An arginine set in a strand marks this site on the target, an ABM domain-containing protein. In the starting model, a cluster of glutamates from a nanobody (VHH) gathered around its positive charge. All structures and binding effects described here were computed, and none was measured.

Target sequence: MNRKAIEMYVVRRWYKTKPGEARRVATLVHRQAQAYHEAGQRGEFRVSYNSYTLPGDQDVVCLEWTDKTLETPTREGHTLPSEALKLGGEVRKLIESQRIEFLELLTIEKFQE

Starting nanobody: QVQLQESGGGLVQPGGSLTLSCAASGYTYRFFAMGWFRQAPGKENEGVAAIGRRSGSTTYADSVKGRFTISRDNAKDTVYLRMNSLKPEDTAIYYCASGYEFNLDDGEWEYWGQGTQVTVSS

Co-folded model of the target and the binder:
Amino acid sequence: MNRKAIEMYVVRRWYKTKPGEARRVATLVHRQAQAYHEAGQRGEFRVSYNSYTLPGDQDVVCLEWTDKTLETPTREGHTLPSEALKLGGEVRKLIESQRIEFLELLTIEKFQE
Amino acid sequence: QVQLQESGGGLVQPGGSLTLSCAASGYTYRFFAMGWFRQAPGKENEGVAAIGRRSGSTTYADSVKGRFTISRDNAKDTVYLRMNSLKPEDTAIYYCASGYEFNLDDGEWEYWGQGTQVTVSS
């Protein structure tokens, strides 16, 4: 049975922000992701943060999307949207570090007894 | 833990050459694009060159095109920046970076080295 391609992966980019900057960083990250999305270079995404209002790690932002493959959204040869070019530098000034994580979605074909 | 370590910086006369190296460890190196960025005193961080995980895919800032060459040795987990015809304007701290995205936007690169100084003095 042939099926349409389905989402296979969850990608999360985590930002550790400077103290007190989580909501500002989340706003900039959202604007950047939106510019990619409107240019057709990324699918649906969401941005979340914790800024001393919830248990857990503080001063954090998460950009998350799902993907059918692990090809880069700005595939080699693609032009970066002009609006996004400056936002990355602004984000970098307000964070201490970032990291990216990849998870595989568990589909029924991958179940293990 | 991801570690990127630059080397090869130094002082050189205008018109001279240097080759920077960046050794990567602590992660799946070949899964990521590699890049070089630079920051001169009082200036914004600037993308210089990037190389995709596939052989032959490179991009350069206009200011260095034709003078600089990025390459990678995936067996040694090392990326290089060969810099020829150096100008005083190339004076900066040069940073190696590793990222999932293949572009010259420094906010899209997850992992960074400590930097190596390149000084081109007349």
């Amino acid at each position: 049975m042939n099926r349409k391609a389905i989402e296979m992966y969850v990608v999360r980019r985590w930002y550790k922000t400077k103290p007190g900057e989580a909501r500002r960083v989340a706003t900039l990250v959202h604007r950047q992701a939106q510019a990619y999305h409107e240019a057709g270079q990324r699918g649906e995404f969401r941005v979340s943060y914790n800024s001393y209002t919830l248990p857990g790690d503080q001063d954090v932002v998460c950009l998350e999307w799902t993907d059918k493959t692990l090809e880069t959204p700005t595939r080699e040869g693609h032009t970066l949207p002009s609006e996004a070019l400056k936002l990355g530098g602004e984000v970098r000034k307000l964070i201490e570090s970032q990291r990216i994580e990849f998870l595989e979605l568990l589909t029924i074909e991958k179940f293990q007894e | 833990q991801v570690q990127l370590q630059e080397s090869g910086g130094g002082l050189v006369q205008p018109g001279g050459s240097l080759t920077l190296s960046c050794a990567a460890s602590g992660y799946t190196y070949r899964f990521f694009a590699m890049g070089w960025f630079r920051q001169a005193p009082g200036k914004e961080n600037e993308g210089v060159a990037a190389i995709g995980r596939r052989s032959g895919s490179t991009t350069y800032a206009d200011s260095v095109k034709g003078r600089f060459t990025i390459s990678r040795d995936n067996a040694k987990d090392t990326v290089y920046l060969r810099m020829n015809s150096l100008k005083p304007e190339d004076t900066a701290i040069y940073y190696c970076a590793s990222g999932y995205e293949f572009n010259l936007d420094d906010g899209e690169w997850e992992y960074w080295g400590q930097g190596t100084q390149v000084t081109v003095s007349s």

Residues are numbered sequentially along each chain, without an antibody numbering scheme. The arginine was target R13, which formed salt bridges with E101, E108 and E110 in the nanobody's third binding loop, CDR3. Around it lay strand residues Q98 to I100, helical residues including Q32, Y36, L85 and R92, and a loop running from L70 to L80.

In each round, replacements were made in the nanobody and the variant was compared with the reference, the best design up to that point.

## Round 1: M34E/W109Y

M34, in CDR1, had no steady contact with the target, while W109, in CDR3, made a backbone hydrogen bond to target Q98. Replacing them together gave a predicted loss, and the variant could not be placed reliably on the target. Position 34 usually points into a nanobody's core, where a charge is costly, but neither replacement was tested alone.

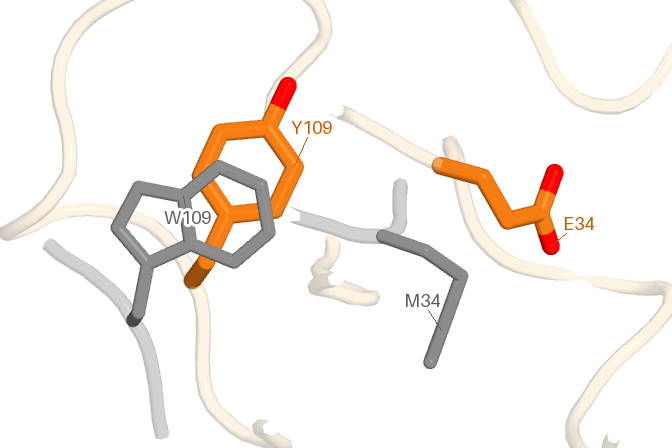
W109Y/M34E, with old side chains gray and new ones orange; target residues, blue in other close-ups, are too distant to be drawn. Only one of the repeated predictions is pictured each time, with dashes for its possible hydrogen bonds; a bond that most other predictions lack is treated as absent in the text.

## Round 2: G107I

G107, in CDR3, only grazed target G88 and Q98. Isoleucine was predicted to weaken binding and yielded no dependable model of the complex. Glycine fits tight spaces and allows unusual backbone angles, so a branched side chain may have crowded the target or distorted the loop.

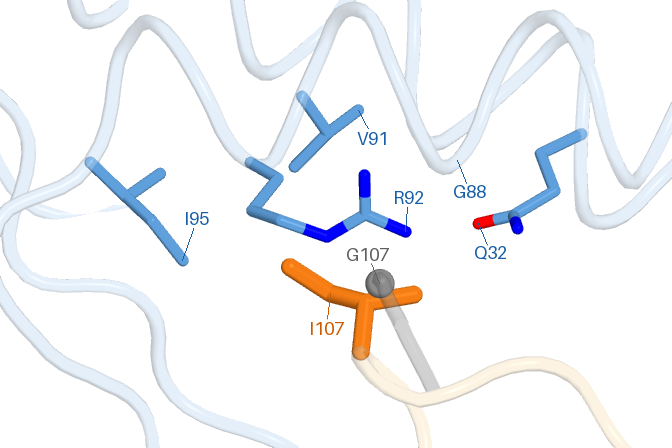
G107I with target Q32, G88, V91, R92 and I95.

## Round 3: D106E

D106, in CDR3, rested against R92 on a target helix. With glutamate, predicted affinity increased, and the variant became the reference. E106 formed a salt bridge with R92 and also touched target G89, probably because its extra methylene extended its reach. Elsewhere, nanobody N103 met target L80, while nanobody E108 lost a hydrogen bond to target Q32.

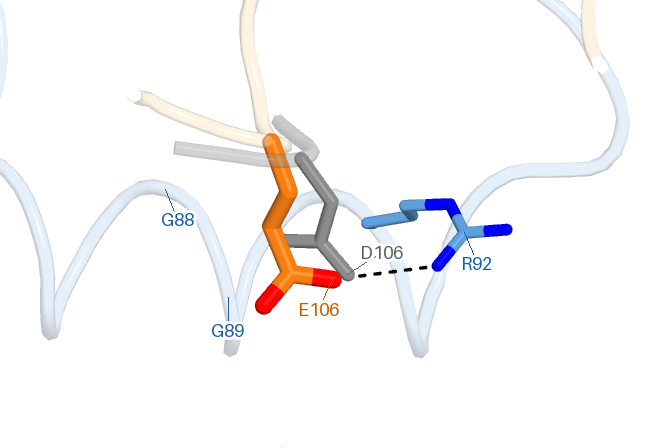
D106E with target G88, G89 and R92.

## Round 4: R53T/E106N

R53, in CDR2, now only brushed target L70 and T72, and E106 held its salt bridge with target R92. The pair of replacements left predicted binding about the same, so the reference was retained. T53 made no steady contact, and N106 lay against R92 without a salt bridge. That bridge may have been dispensable, or new contacts, such as nanobody N45 against R92, may have compensated.

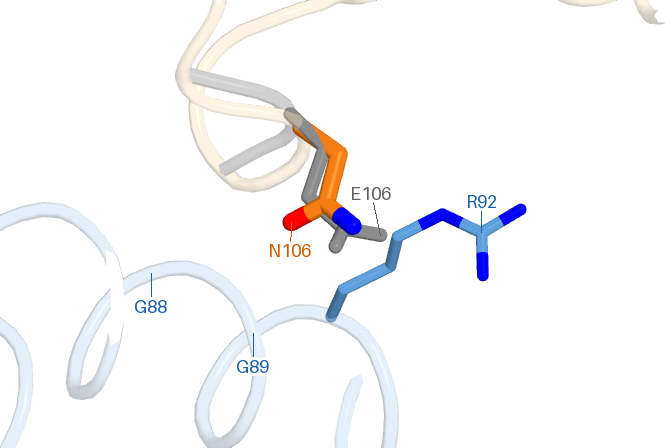
E106N with target G88, G89 and R92.

## Round 5: D105E

D105, in CDR3, hydrogen-bonded to target Q32 and Y36 and lay against L85. Lengthening it to glutamate caused a large predicted loss. E105 touched target L80 and L85 but no longer made the hydrogen bonds, and the salt bridge from nanobody E44 to target K93 also disappeared. Since the charge was unchanged, the exact placement of the carboxylate probably mattered.

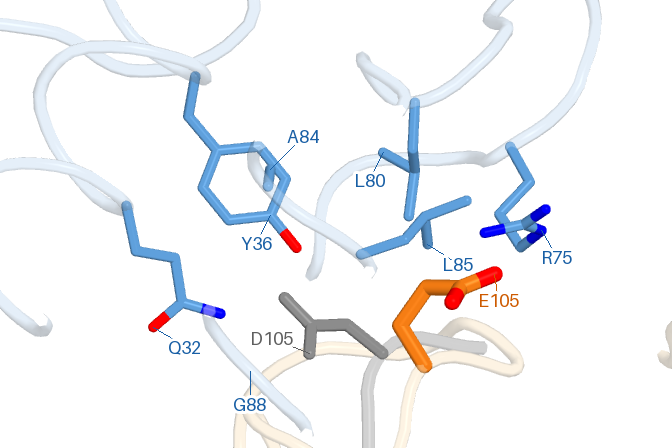
D105E with target Q32, Y36, L80 and L85.

## Round 6: F102H/E110L

Nanobody F102 made only glancing contact with target T72 and T74. E110 formed a salt bridge with target R13 and lay along Q98, R99 and I100. The variant ranked lower in predicted binding. H102 stayed as loosely engaged as phenylalanine, whereas L110 kept Q98 and R99 but lost R13 and I100. This pointed toward position 110, without isolating it.

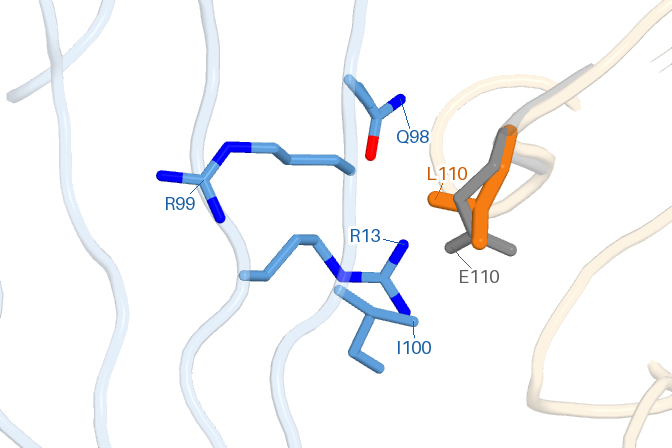
E110L with target R13, Q98, R99 and I100.

## Round 7: R30N/F102Y

R30, in CDR1, had no steady partner, and nanobody F102 still only skimmed target T72 and T74. Together the replacements gave a predicted gain, and both entered the reference. N30 remained out of steady contact, Y102 settled against target T74, and nanobody E110 gained a hydrogen bond to the backbone of target I100. Tyrosine's hydroxyl could suit this polar loop, although R30N may also have contributed.

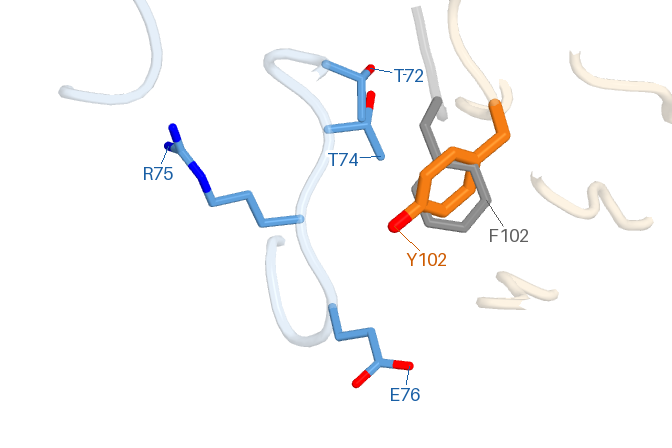
F102Y with target T72, T74, R75 and E76.

## Round 8: D105S

Serine replaced the aspartate that bonded to target Q32 and Y36 and touched L85. Predicted affinity decreased sharply. S105 kept only the L85 contact, and nanobody Y102 slipped off target T74. Serine can form hydrogen bonds, but it is shorter and uncharged, and apparently could not do the carboxylate's work.

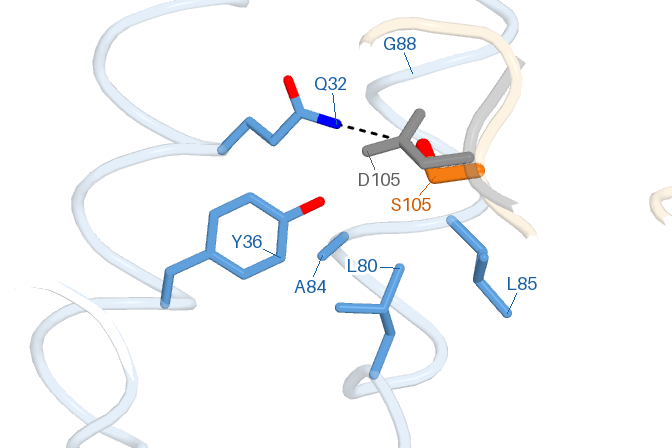
D105S with target Q32, Y36 and L85.

## Round 9: Y102L/D105Q

In the reference, Y102 lay against target T74, and D105 bonded to target Q32 and Y36. Changing both was predicted to weaken binding greatly. L102 had no steady contact, and Q105 touched L85 without the hydrogen bonds. The earlier results at position 105 suggested that glutamine alone could account for this, though leucine may have added to the cost.

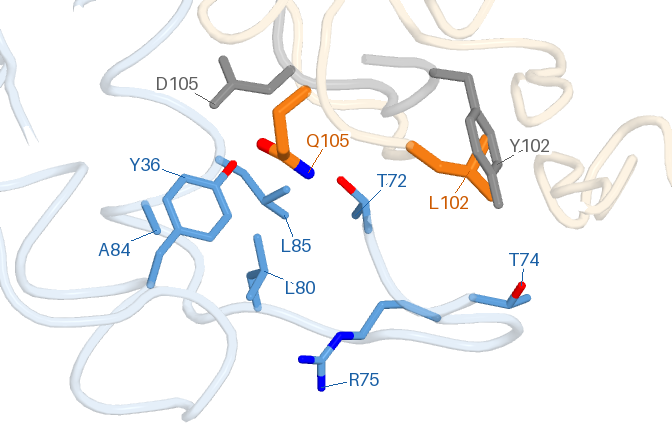
D105Q/Y102L with target Y36, T74, R75, L80 and L85.

## Round 10: E110M

E110 now touched target R99 and hydrogen-bonded to the backbone of target I100. Methionine was predicted to be harmful. M110 spread across target R13, Q98, R99 and I100, but the hydrogen bond was gone, as was the contact between nanobody Y102 and target T74. Broader packing seemingly did not make up for losing an acidic group beside the target's arginines.

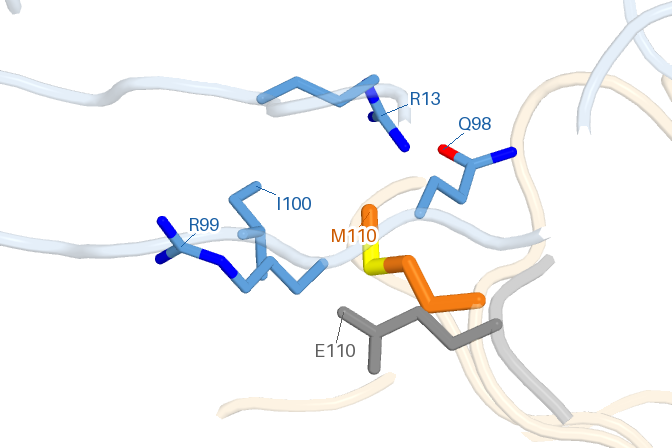
E110M with target R13, Q98, R99 and I100.

## Round 11: N103I

N103, in CDR3, sat against target T74 and L80. Isoleucine was predicted to strengthen binding and was carried forward. I103 nestled among target Y36, R75 and L80, whose ring and aliphatic carbons plausibly suited a nonpolar side chain better than an amide. Its neighbours also engaged R75, nanobody E101 through a salt bridge and Y102 through packing and a hydrogen bond to the target backbone.

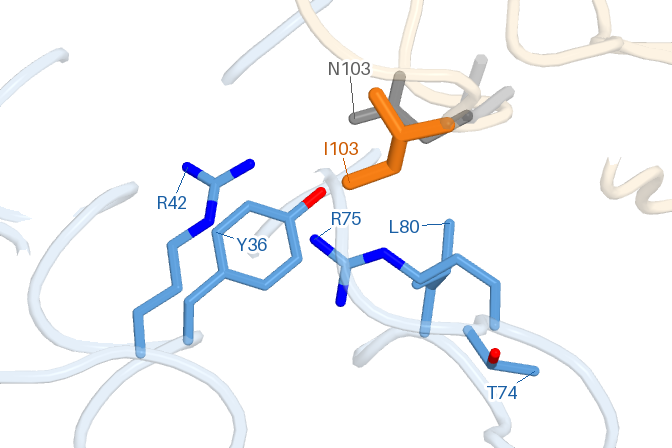
N103I with target Y36, T74, R75 and L80.

## Round 12: I103H

Histidine took the place of the isoleucine lodged among target Y36, R75 and L80. The result was a predicted loss. H103 touched and hydrogen-bonded to R75 but gave up Y36 and L80, and nanobody Y102 lost its hold on R75. Like asparagine, histidine was probably too polar for this patch.

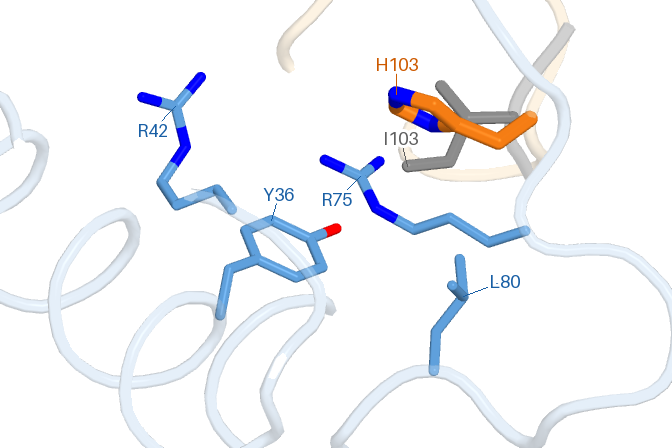
I103H with target Y36, R42, R75 and L80.

## Round 13: E106K/E110N

E106 touched target G89 and paired with R92, while E110 lay along target Q98 and R99. This variant ranked far lower in predicted binding, and the nanobody shifted on the target. K106 had no steady contact, and N110 touched only target I100. Lysine was probably repelled by R92, but the simultaneous loss of the acid at 110 left the cause unresolved.

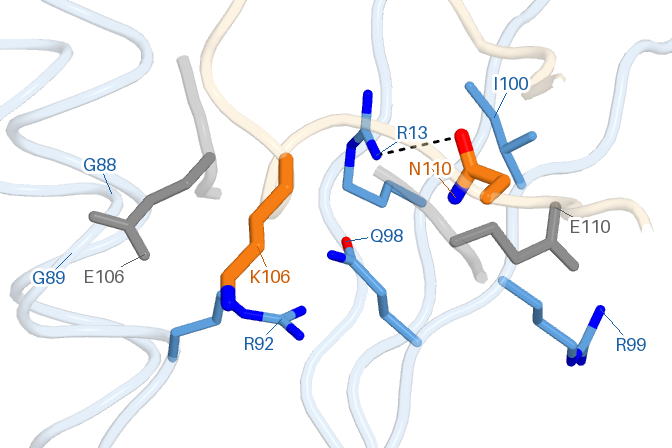
E106K/E110N with target R13, G89, R92, Q98, R99 and I100.

## Round 14: D105G

Glycine removed the side chain that bonded to target Q32 and Y36 and rested on L85. A large predicted loss followed. G105 scarcely reached L85, and nanobody Y102 lost its contacts with target R75. With longer and shorter residues all faring poorly, aspartate appeared to supply a particular combination of reach and hydrogen bonding that steadied the loop.

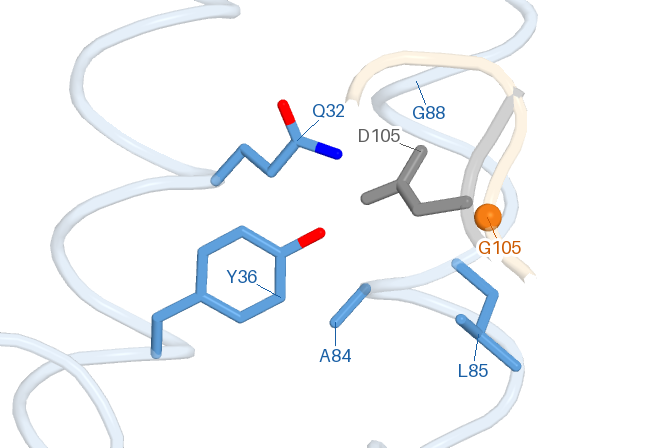
D105G with target Q32, Y36 and L85.

## Round 15: E110A

E110, lying along target Q98 and R99, was shortened to alanine. Predicted affinity fell steeply. A110 still touched both and added target I100, so its own contacts did not explain the result. Nanobody E101, however, lost target T72 and its salt bridge with R75. The glutamate at 110 may have helped position CDR3, or offset the positive charge of the site.

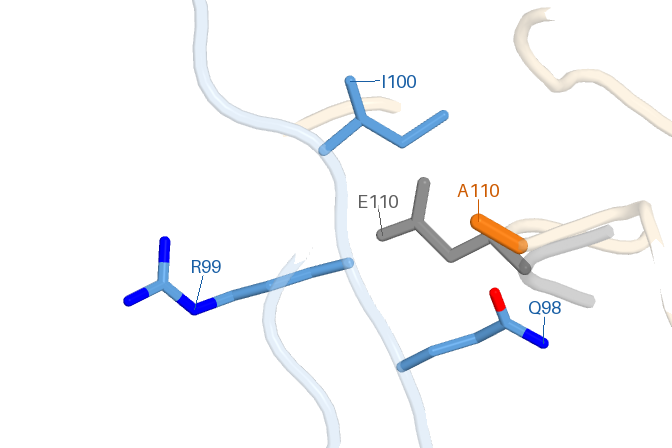
E110A with target Q98, R99 and I100.

## Round 16: E101I

E101, in CDR3, formed salt bridges with target R42 and R75 and touched T72. Isoleucine was predicted to weaken binding. I101 touched only target P73, and nanobody Y102 again came away from R75. A nonpolar residue between these arginines presumably left their charges less well balanced.

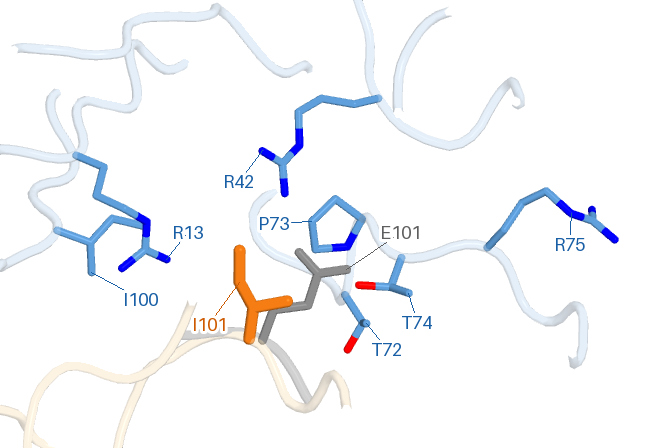
E101I with target R42, T72, P73 and R75.

## Round 17: Y100L/I103W

Nanobody Y100 lay against target I100 and F102, and I103 against target Y36, R75 and L80. The double replacement was predicted to be very harmful, and no trustworthy bound arrangement emerged. Leucine may have covered the strand less well, or tryptophan may have overfilled the space beside Y36; the two effects could not be separated.

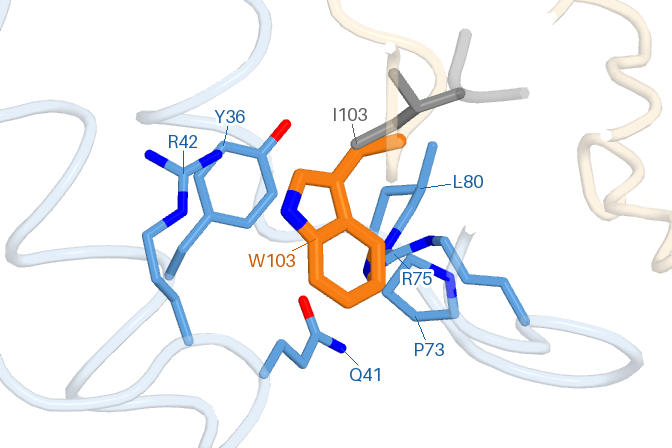
I103W with target Y36, R42, R75 and L80.

## Round 18: F32W/E106H

F32, in CDR1, had no steady contact in this reference, whereas E106 touched target G89 and formed a salt bridge with R92. The variant showed a large predicted loss, and its placement on the target was uncertain. Histidine removed the negative charge facing R92, but so had asparagine in round 4. Ring bulk at either position may therefore have been involved.

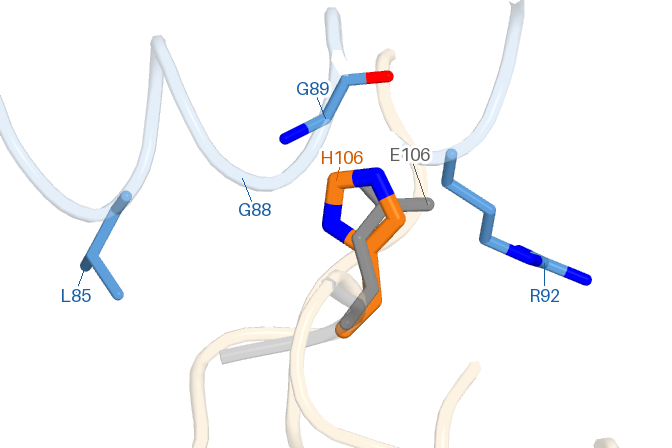
E106H, laid onto the earlier design's pose, with target L85, G88, G89 and R92.

## Round 19: Y102H

Nanobody Y102 hydrogen-bonded to the backbone of target P73 and R75 and rested against T74 and R75. Histidine was predicted to be harmless but no improvement, so tyrosine stayed. H102 kept only the packing against R75. A polar ring there may have been sufficient, with the hydrogen bonds adding little.

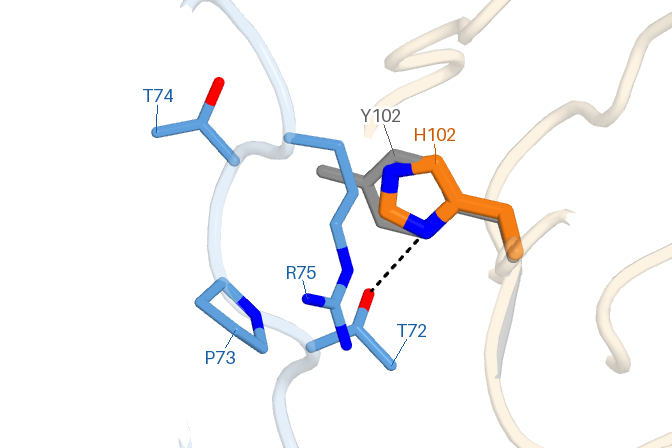
Y102H with target T72, P73, T74 and R75.

## The resulting design

The best design was the reference established in round 11, carrying R30N/F102Y/N103I/D106E. It showed a large predicted gain over the start, and its interface was modelled with confidence.

Final nanobody: QVQLQESGGGLVQPGGSLTLSCAASGYTYNFFAMGWFRQAPGKENEGVAAIGRRSGSTTYADSVKGRFTISRDNAKDTVYLRMNSLKPEDTAIYYCASGYEYILDEGEWEYWGQGTQVTVSS

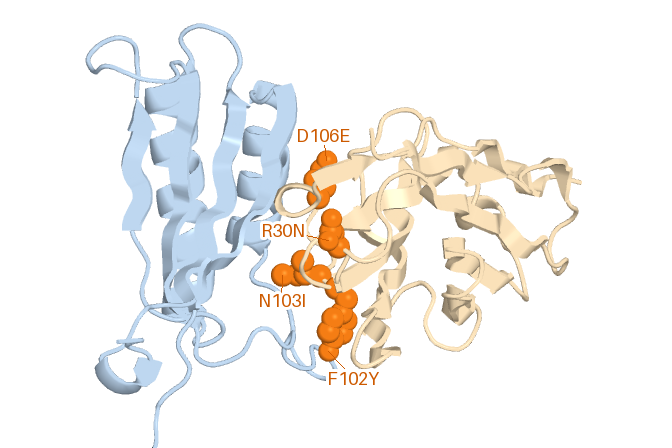
The final complex, with the target pale blue, the nanobody pale orange and the side chains that differ from the start as orange spheres.

## What the predictions favored

The predictions favored an acidic CDR3 against this arginine-rich site. The clearest preference was for aspartate at nanobody position 105, bonding to target Q32 and Y36. Glutamate was preferred at 101, between target R42 and R75, and at 110, beside Q98 and R99. At 106, facing target R92, glutamate ranked above aspartate, although asparagine was tolerated alongside R53T. Nanobody E108, paired with target R13 and R42, and the framework contacts of E44 with target K93 and W112 with R92 were present but never varied.

Among the acids, the models favored isoleucine at 103, against target Y36, R75 and L80, and glycine at 107, whose backbone bonded to target Q98. Tyrosine or histidine served at 102, along the target loop. Nanobody Y100, against target I100 and F102, was replaced only in combination, so its own importance remained uncertain.

The predictions argued against changing D105, even to glutamate, putting nonpolar residues at 101 or 110, returning a polar residue to 103, or adding bulk at 107. Lysine or histidine at 106 and tryptophan at 103 also looked risky, though each was seen only with a second replacement.